User: A nanobody meant for the tail assembly chaperone has to grip a mostly helical surface that is greasy but shallow, lined with small side chains and edged with acids. Flat alanine offers little to hold, and bare carboxylates punish a careless neighbour. Which replacements help there? These are the sequences I am starting from.
Target, tail assembly chaperone: MPYVIRNADGEIAGLFEQPQDGRAEEFLPDDAAEVVAFVNPPISAAYTIGKSTPWRRMSDDEVADVDAAMQAAPLKQRRLYEAASYIGTEDELFDTLKAVLSTVLSPGRADELLAPEE
Starting nanobody, the first reference: QVQLVESGGGLVQAGGSLRLSCAVSGRITGNFNVGWFRQAPGKEREFVATINWSDGSTLYADSVKGRFTISRDTAKNMVFLQMNSLKIEDTALYYCAVRFVLFDVDPRDPNGYVYWGQGTQVTVSS

Predicted structure:
């Protein structure tokens, strides 16, 4: 049965079995949504993917269309993509690549191509 | 690969009309524009008109507004440029081209277009 401490944003930052004077005096049950979310953070919240992985998942026709669209990208975005070896879901580059794949192919196909590696 | 083939060019007297066609073949999906550009000898390639394939929205160069109309036939994968009230200065090689709607790039900028046809010649005589 945890006592919780919250950060400045009001989110749970720690769990304790005993109250902590002046820090963690708020009690929440084990099945409270905030406690469950803190212990079990969303699995899909963050991951990285190898830069070559989406290309290996594409058909030859998809590669051609996606490559053509990426050549039209602004120079800075092309340079950032060229420099990366991995792309994390929190990276602006991931959002850019997802937008390209969604627009050129489809949103559903983009999700398949960018799925986590095994 | 997307391929583009223009047709309908020719010789016409000033004040006349022509209709250009662009056949879009190959696999093409997503959100894209088909545009017309033109290039006269010794000049830079110039934007003429563009149409969004999904919603049909259009943009025109000021020099052709009111005289040219771009349209599409999604069932036949065709884009058309109806050119009325033609002027001698409309003489050029006309290209159709495709851009994907990405990166907030101006749809009038030829550098954003990734597939290009070979062009069809329009010659306006006095």
């Amino acid at each position: 049965m945890p006592y919780v401490i919250r950060n400045a944003d009001g989110e749970i930052a720690g769990l304790f079995e005993q109250p902590q004077d002046g820090r963690a005096e708020e009690f929440l049950p084990d099945d409270a949504a905030e406690v469950v979310a803190f212990v079990n953070p969303p699995i899909s919240a963050a991951y990285t993917i190898g830069k070559s992985t989406p290309w290996r998942r594409m058909s030859d026709d998809e590669v051609a269309d996606v490559d053509a669209a990426m050549q039209a990208a602004p120079l800075k975005q092309r340079r950032l993509y060229e420099a990366a070896s991995y792309i994390g879901t929190e990276d602006e580059l991931f959002d850019t690549l997802k937008a390209v794949l969604s627009t050129v192919l489809s949103p559903g196909r983009a999700d398949e191509l960018l799925a986590p590696e095994e | 690969q997307v391929q583009l083939v223009e047709s309908g060019g020719g010789l016409v007297q000033a004040g006349g009309s022509l209709r250009l066609s662009c056949a879009v073949s190959g696999r093409i999906t997503g959100n894209f524009n088909v545009g017309w550009f033109r290039q006269a000898p010794g000049k830079e390639r110039e934007f003429v008109a563009t149409i969004n394939w999904s919603d049909g929205s259009t943009l025109y160069a000021d020099s052709v507004k009111g005289r040219f109309t771009i349209s599409r036939d999604t069932a036949k994968n065709m884009v058309f440029l109806q050119m009325n009230s033609l002027k001698i200065e409309d003489t050029a090689l006309y290209y159709c081209a495709v851009r994907f709607v990405l990166f907030d790039v101006d749809p009038r900028d030829p550098n954003g277009y990734v597939y290009w046809g070979q062009g069809t010649q329009v010659t306006v005589s006095s």

Reply: On the target, the site combines Ala64, Ala68, Ala69, Ala72, Ala73 and Pro74 with Val100, Thr103, Val104 and Leu105, while Asp61, Glu62 and Asp65 supply negative charge. Everything said here about structure and binding is inferred by computation; none of it has been observed in an experiment. The starting nanobody has no reliably modelled placement on the target, so its own contacts can't be described.

User: Begin in CDR3. Explain how Phe100Tyr changes binding to the target.

Reply: It is predicted to boost binding, and the variant becomes the reference. Tyr100 packs against the target's Ala69 and Val104. What Phe100 did beforehand is unknown, so the contacts can't show what the swap added. Tyrosine keeps the aromatic ring and adds a polar hydroxyl, a mix that plausibly suits a greasy patch with polar edges.

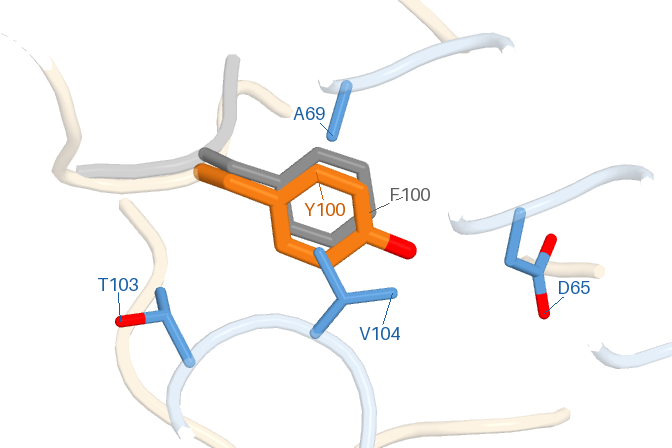
Phe100Tyr in close-up, with the old side chain in gray, the new one in orange and the target's Asp65, Ala69, Thr103 and Val104 in blue. Here and below, any dashes link polar atoms that lie close in one sampled model; the text follows the consensus of the predictions, so the two can differ.

User: Further along the same loop, sort Asp104Gly into one of three bins: stronger binder, weaker binder, or no change.

Reply: Weaker binder, by a wide predicted margin, so the reference stays as it was. Asp104 has no lasting contact with the target, yet with Gly104 the model no longer settles on a trustworthy placement. Lost contacts can't explain that. Glycine is the most flexible residue, and a looser CDR3 is one possible reason.

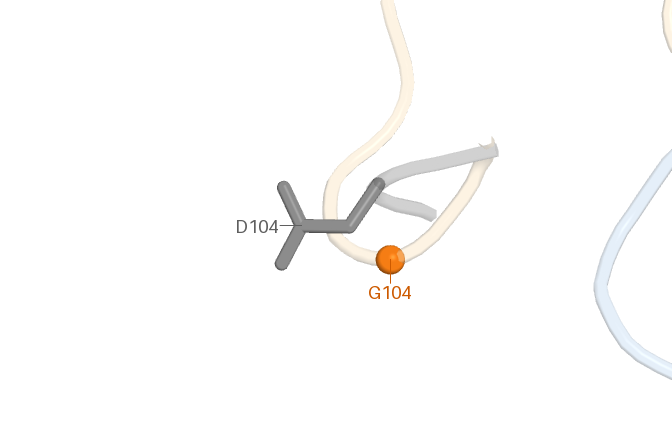
Asp104Gly in close-up, with no target residue near enough to be drawn.

User: Now CDR1. What consequence does Asn31Ser + Phe32Ile have for the binding of the nanobody to the target?

Reply: Binding is predicted to become stronger, and both replacements are carried forward. Asn31 shares a backbone-to-backbone hydrogen bond with the target's Thr103; Ser31 packs against Thr103 instead. Residue 32 has no steady target contact as either Phe or Ile. The contacts don't account for the gain, and the pair doesn't reveal which replacement earns it.

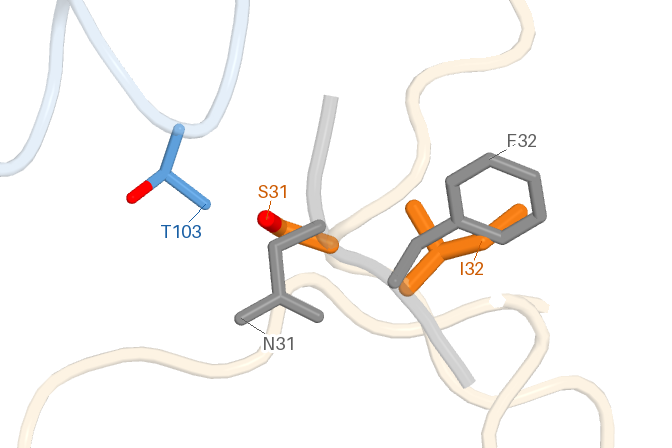
Asn31Ser + Phe32Ile in close-up, with the target's Thr103.

User: Is Gly112Ile, late in CDR3, bad news for the binding of the nanobody?

Reply: Neither bad nor good: predicted binding is about the same, and the reference is kept. Gly112 only grazes the target's Ala72, whereas Ile112 packs against it properly. An alanine methyl is a small partner, so the extra greasy contact may simply be worth little.

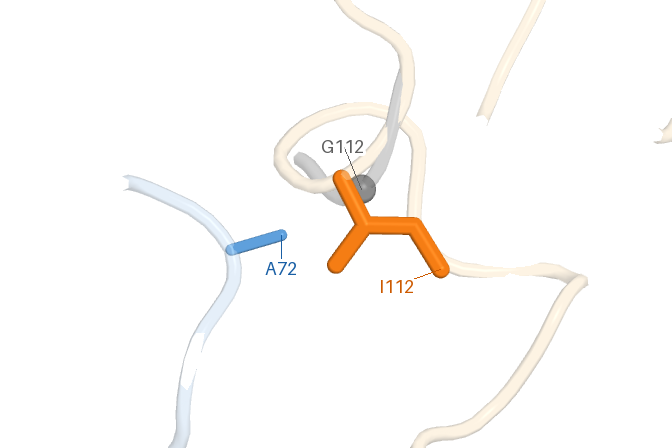
Gly112Ile in close-up, with the target's Ala72.

User: If Thr29Arg + Ser31Gly + Leu102Arg were made, two in CDR1 and one in CDR3, would you call the result a stronger or weaker binder?

Reply: Weaker, and by a large predicted margin; none of the three is kept. In the reference, Thr29's side chain hydrogen-bonds to the backbone of the target's Thr103, Ser31 packs on that same residue, and Leu102 packs on Val100 and Thr103. The variant has no dependable placement, so its contacts are unknown. Setting a charged arginine where leucine meets Val100 is a likely problem, but the three changes can't be separated.

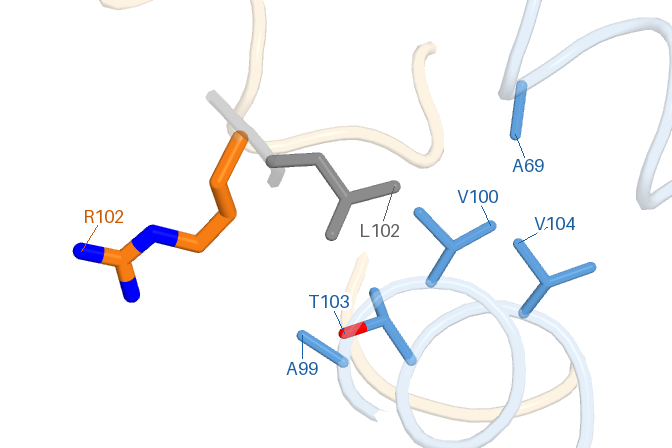
Leu102Arg in close-up, laid onto the earlier design's pose, with the target's Ala69, Ala99, Val100, Thr103 and Val104.

User: Explain how Ser31Asn, which restores the original CDR1 residue, changes binding.

Reply: It is predicted to leave binding about as it is, so Ser31 remains in the reference. Both side chains are small and polar, and both pack on the target's Thr103, which fits the even result. It also hints that Phe32Ile mattered more than Asn31Ser in the earlier pair, though Phe32Ile has not been isolated.

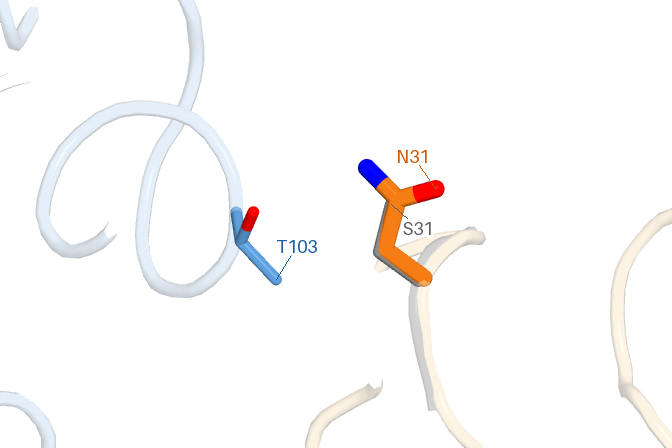
Ser31Asn in close-up, with the target's Thr103.

User: Sort Phe103Trp, in the middle of CDR3, into a bin: stronger, weaker, or no change.

Reply: No real change is predicted, and the reference keeps Phe103. That phenylalanine packs on the target's Ala72, Ala73, Pro74, Gln77 and Val100. Trp103 gives up Ala72, reaches Thr96, keeps the other four, and adds a side-chain hydrogen bond to the backbone of Ala69. One large aromatic replaces another, and the gains and losses probably offset each other.

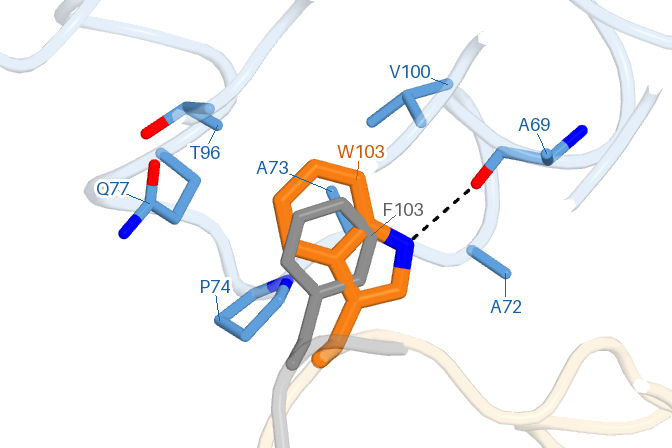
Phe103Trp in close-up, with the old nanobody laid onto the new pose and the target's Ala69, Ala72, Ala73, Pro74, Gln77, Thr96 and Val100.

User: What consequence does Thr29Met, in CDR1, have for binding?

Reply: Binding is predicted to become weaker, so Thr29 stays in the reference. Its side chain hydrogen-bonds to the backbone of the target's Thr103. Methionine can't replace that bond and packs on Leu105 instead. The likely reading is that the new greasy contact doesn't repay the lost polar one.

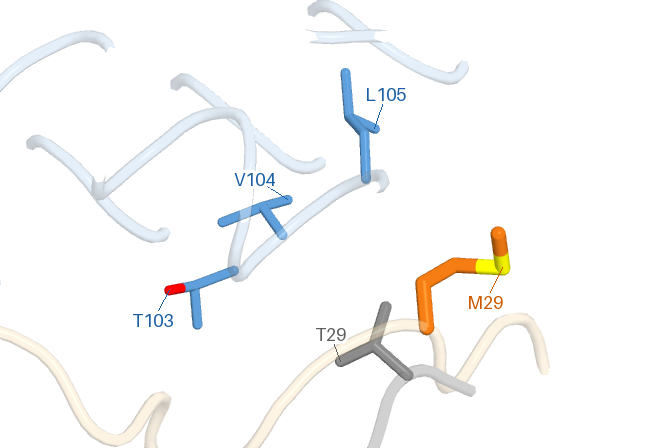
Thr29Met in close-up, with the target's Thr103, Val104 and Leu105.

User: Back at position 103, would Phe103Ile be bad news for the nanobody's binding?

Reply: No, it is good news by prediction, and Ile103 enters the reference. That is surprising on contacts alone. The broad packing of Phe103 shrinks to a light touch on the target's Pro74 and Gln77. Elsewhere, Ser31 gains a backbone-to-backbone hydrogen bond with Thr103, while Arg27 loses a salt bridge with Asp65 and its packing on Leu105. Less bulk at 103 may let the interface settle better, but the contacts don't establish that.

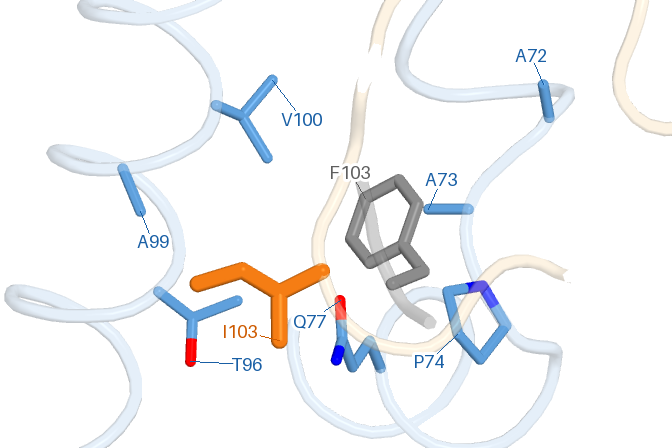
Phe103Ile in close-up, with the target's Ala72, Ala73, Pro74, Gln77, Thr96, Ala99 and Val100.

User: If Val101Thr + Asp104Tyr + Val105Met were made together in CDR3, would the result be a stronger or weaker binder?

Reply: Weaker, by a large predicted margin, and the reference is unchanged. Yet contact increases. Residue 101 still brushes the target's Thr103. Asp104 merely grazes Pro74 and Gln77, while Tyr104 packs on both and on Val100. Val105 packs on Pro74, and Met105 adds Ala72. These contacts don't explain the loss, and no single replacement can be blamed. The variant does show that more touching need not mean better predicted binding.

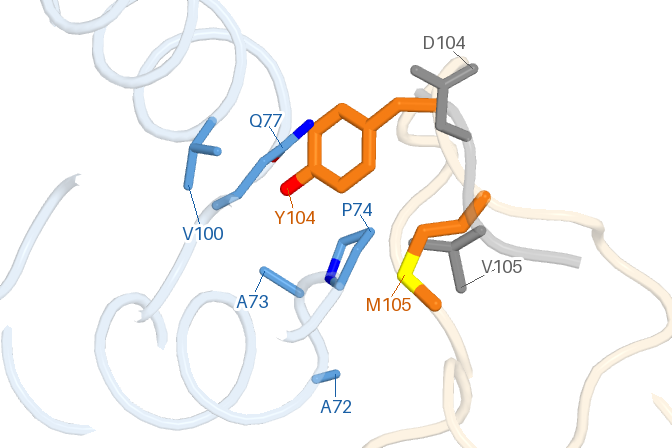
Asp104Tyr and Val105Met in close-up, with the target's Ala72, Ala73, Pro74, Gln77 and Val100.

User: Explain how Val101Gln alone, in CDR3, changes binding.

Reply: It is predicted to boost binding, and Gln101 joins the reference. Valine and glutamine alike make only slight contact with the target's Thr103, so the contact pattern gives no reason. Perhaps a polar side chain is simply more at ease than a greasy one at a spot that hardly uses the target.

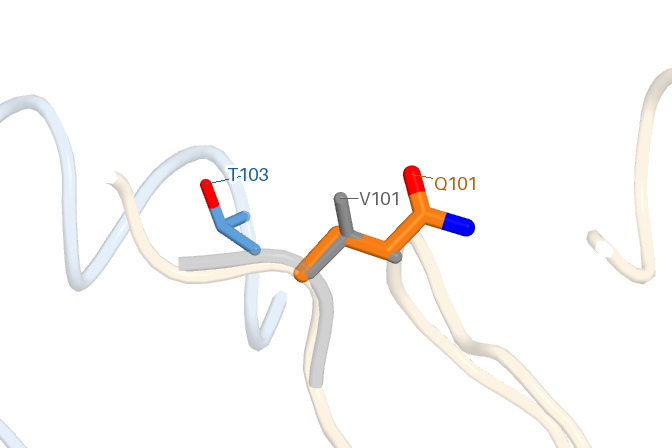
Val101Gln in close-up, with the target's Thr103.

User: Sort Ser31Gln + Asn52Asp + Ile103Leu into a bin. They fall in CDR1, CDR2 and CDR3.

Reply: Stronger binder, by prediction, and all three are carried forward. Gln31 keeps the backbone-to-backbone hydrogen bond with the target's Thr103. Residue 52 has no steady target contact before or after, and Leu103 grazes Pro74 and Gln77 just as Ile103 does. Elsewhere, Arg27 now packs on Asp61, while Gly30 loses a backbone-to-backbone hydrogen bond with Val104. Arginine beside an acid is favourable chemistry and may contribute, but the gain can't be assigned to any one replacement.

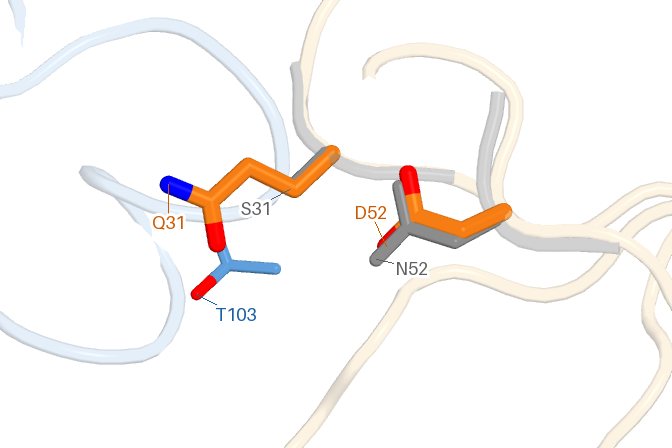
Ser31Gln and Asn52Asp in close-up, with the target's Thr103.

User: What consequence does Arg27Trp + Gly30Leu, both in CDR1, have for binding?

Reply: Binding is predicted to become much weaker, so neither is kept. In the reference, Arg27 packs on the target's Asp61 and forms a salt bridge with Asp65, and Gly30 lightly touches Thr103, Val104 and Leu105. Trp27 and Leu30 have no steady contact. Gln1 also loses its packing on Ala64 and its backbone hydrogen bond to Asp65. Thr29's side-chain bond moves from the backbone of Val104 to that of Thr103, and Gln31's side chain gains one to the backbone of Ser102. Neutral tryptophan can't replace arginine's charge pairing, a probable part of the loss, though Gly30Leu may share it.

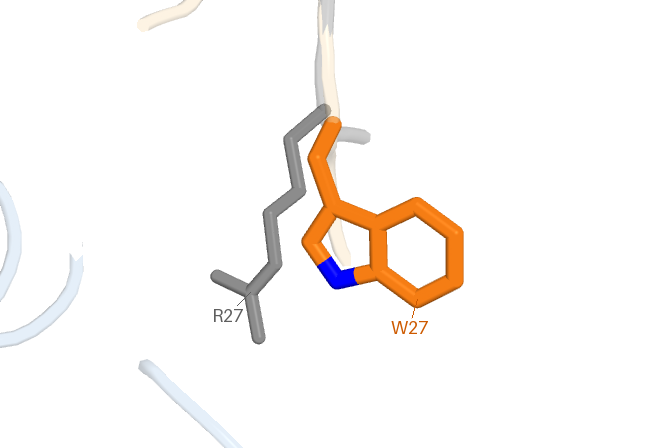
Arg27Trp in close-up, with the old nanobody laid onto the new pose and no target residue near enough to be drawn.

User: Would Arg27Val + Gln101Ser, spanning CDR1 and CDR3, be bad news?

Reply: Yes, seriously bad news by prediction, and the reference stands. Val27 loses Arg27's contacts with the target's Asp61 and Asp65, while Ser101 brushes Thr103 much as Gln101 does. Gly30 gains a backbone-to-backbone hydrogen bond with Val104, but Gln1 loses its backbone bond to Asp65. Losing the positive charge beside the acids is again the likelier cause, though the pairing leaves that unproven.

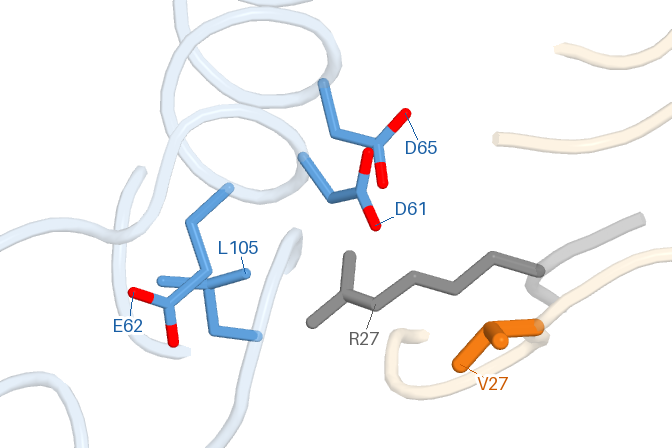
Arg27Val in close-up, with the target's Asp61, Glu62, Asp65 and Leu105.

User: If Asp104Leu were made in CDR3, would the result be stronger or weaker?

Reply: Neither; it is predicted to be comparable, and Asp104 stays in the reference. Both side chains only skim the target's Pro74 and Gln77, so little appears to be at stake there. Arg27's packing on Asp61 disappears without a clear cost. Because leucine is tolerated, the missing negative charge alone is unlikely to explain the failure of Asp104Gly.

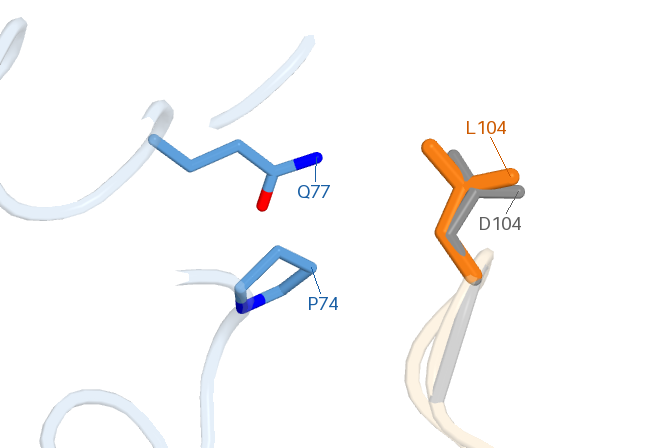
Asp104Leu in close-up, with the target's Pro74 and Gln77.

User: Explain how Val114Leu + Tyr115Phe, at the end of CDR3, changes binding.

Reply: It is predicted to erode binding badly, and the reference is retained. Val114 packs on the target's Ala68; Leu114 packs on Ala68 and Ala72. Tyr115 hydrogen-bonds to Asp65, whereas Phe115, lacking the hydroxyl, only skims Ala68. Arg27 gains a salt bridge with Asp61 and Leu102 gains packing on Ala72, but Gln1 loses its backbone hydrogen bond to Asp65. The lost tyrosine bond is a reasonable suspect, with Val114Leu not ruled out.

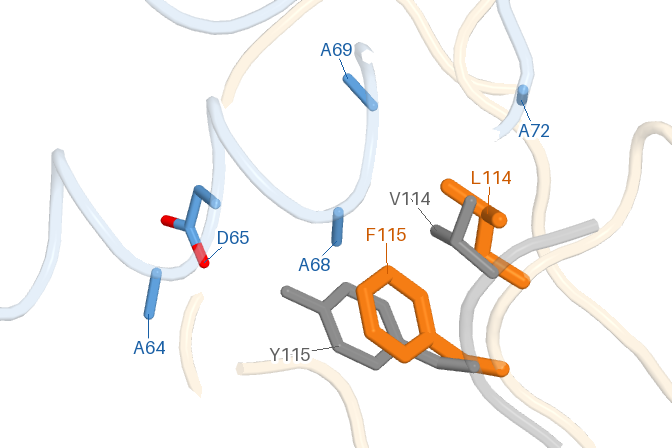
Val114Leu + Tyr115Phe in close-up, with the target's Ala64, Asp65, Ala68, Ala69 and Ala72.

User: Which design stands as the best overall?

Reply: It is the reference formed by Ser31Gln + Asn52Asp + Ile103Leu. Relative to the start it carries Asn31Gln, Phe32Ile, Asn52Asp, Phe100Tyr, Val101Gln and Phe103Leu. It is predicted to bind far better than the starting nanobody, with a confidently modelled interface.
Best design: QVQLVESGGGLVQAGGSLRLSCAVSGRITGQINVGWFRQAPGKEREFVATIDWSDGSTLYADSVKGRFTISRDTAKNMVFLQMNSLKIEDTALYYCAVRYQLLDVDPRDPNGYVYWGQGTQVTVSS

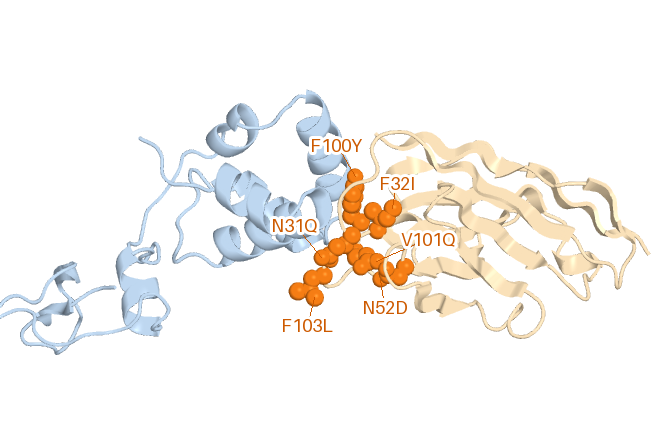
The whole final complex, with the target in pale blue, the nanobody in pale orange and the side chains that differ from the start as orange spheres.

User: So what does this target want from a binder?

Reply: The predictions favor a positive charge at 27, facing the target's Asp61 and Asp65; both variants that remove it fare far worse, though each carries a second change. They favor a small hydrogen-bonding side chain at 29, where threonine reaches the target's backbone and methionine alone does worse. Tyrosine at 115 appears valuable for its bond to Asp65, but it was only tested alongside a change at 114.

For the greasy surface, they favor Tyr100 on Ala69 and Val104, Leu102 on Ala73, Val100 and Thr103, Val105 on Pro74, and Val114 on Ala68. Arginine at 102 looks unwise, though it was never tested alone. At 103, a mid-sized aliphatic serves better than a large aromatic. Position 31 tolerates several polar residues, its backbone bonding to Thr103 in the best design. Glutamine suits 101, and 104 accepts leucine but not glycine.

What to avoid is bulk added only to gain contact, neutral side chains facing the acids, and glycine in the middle of CDR3.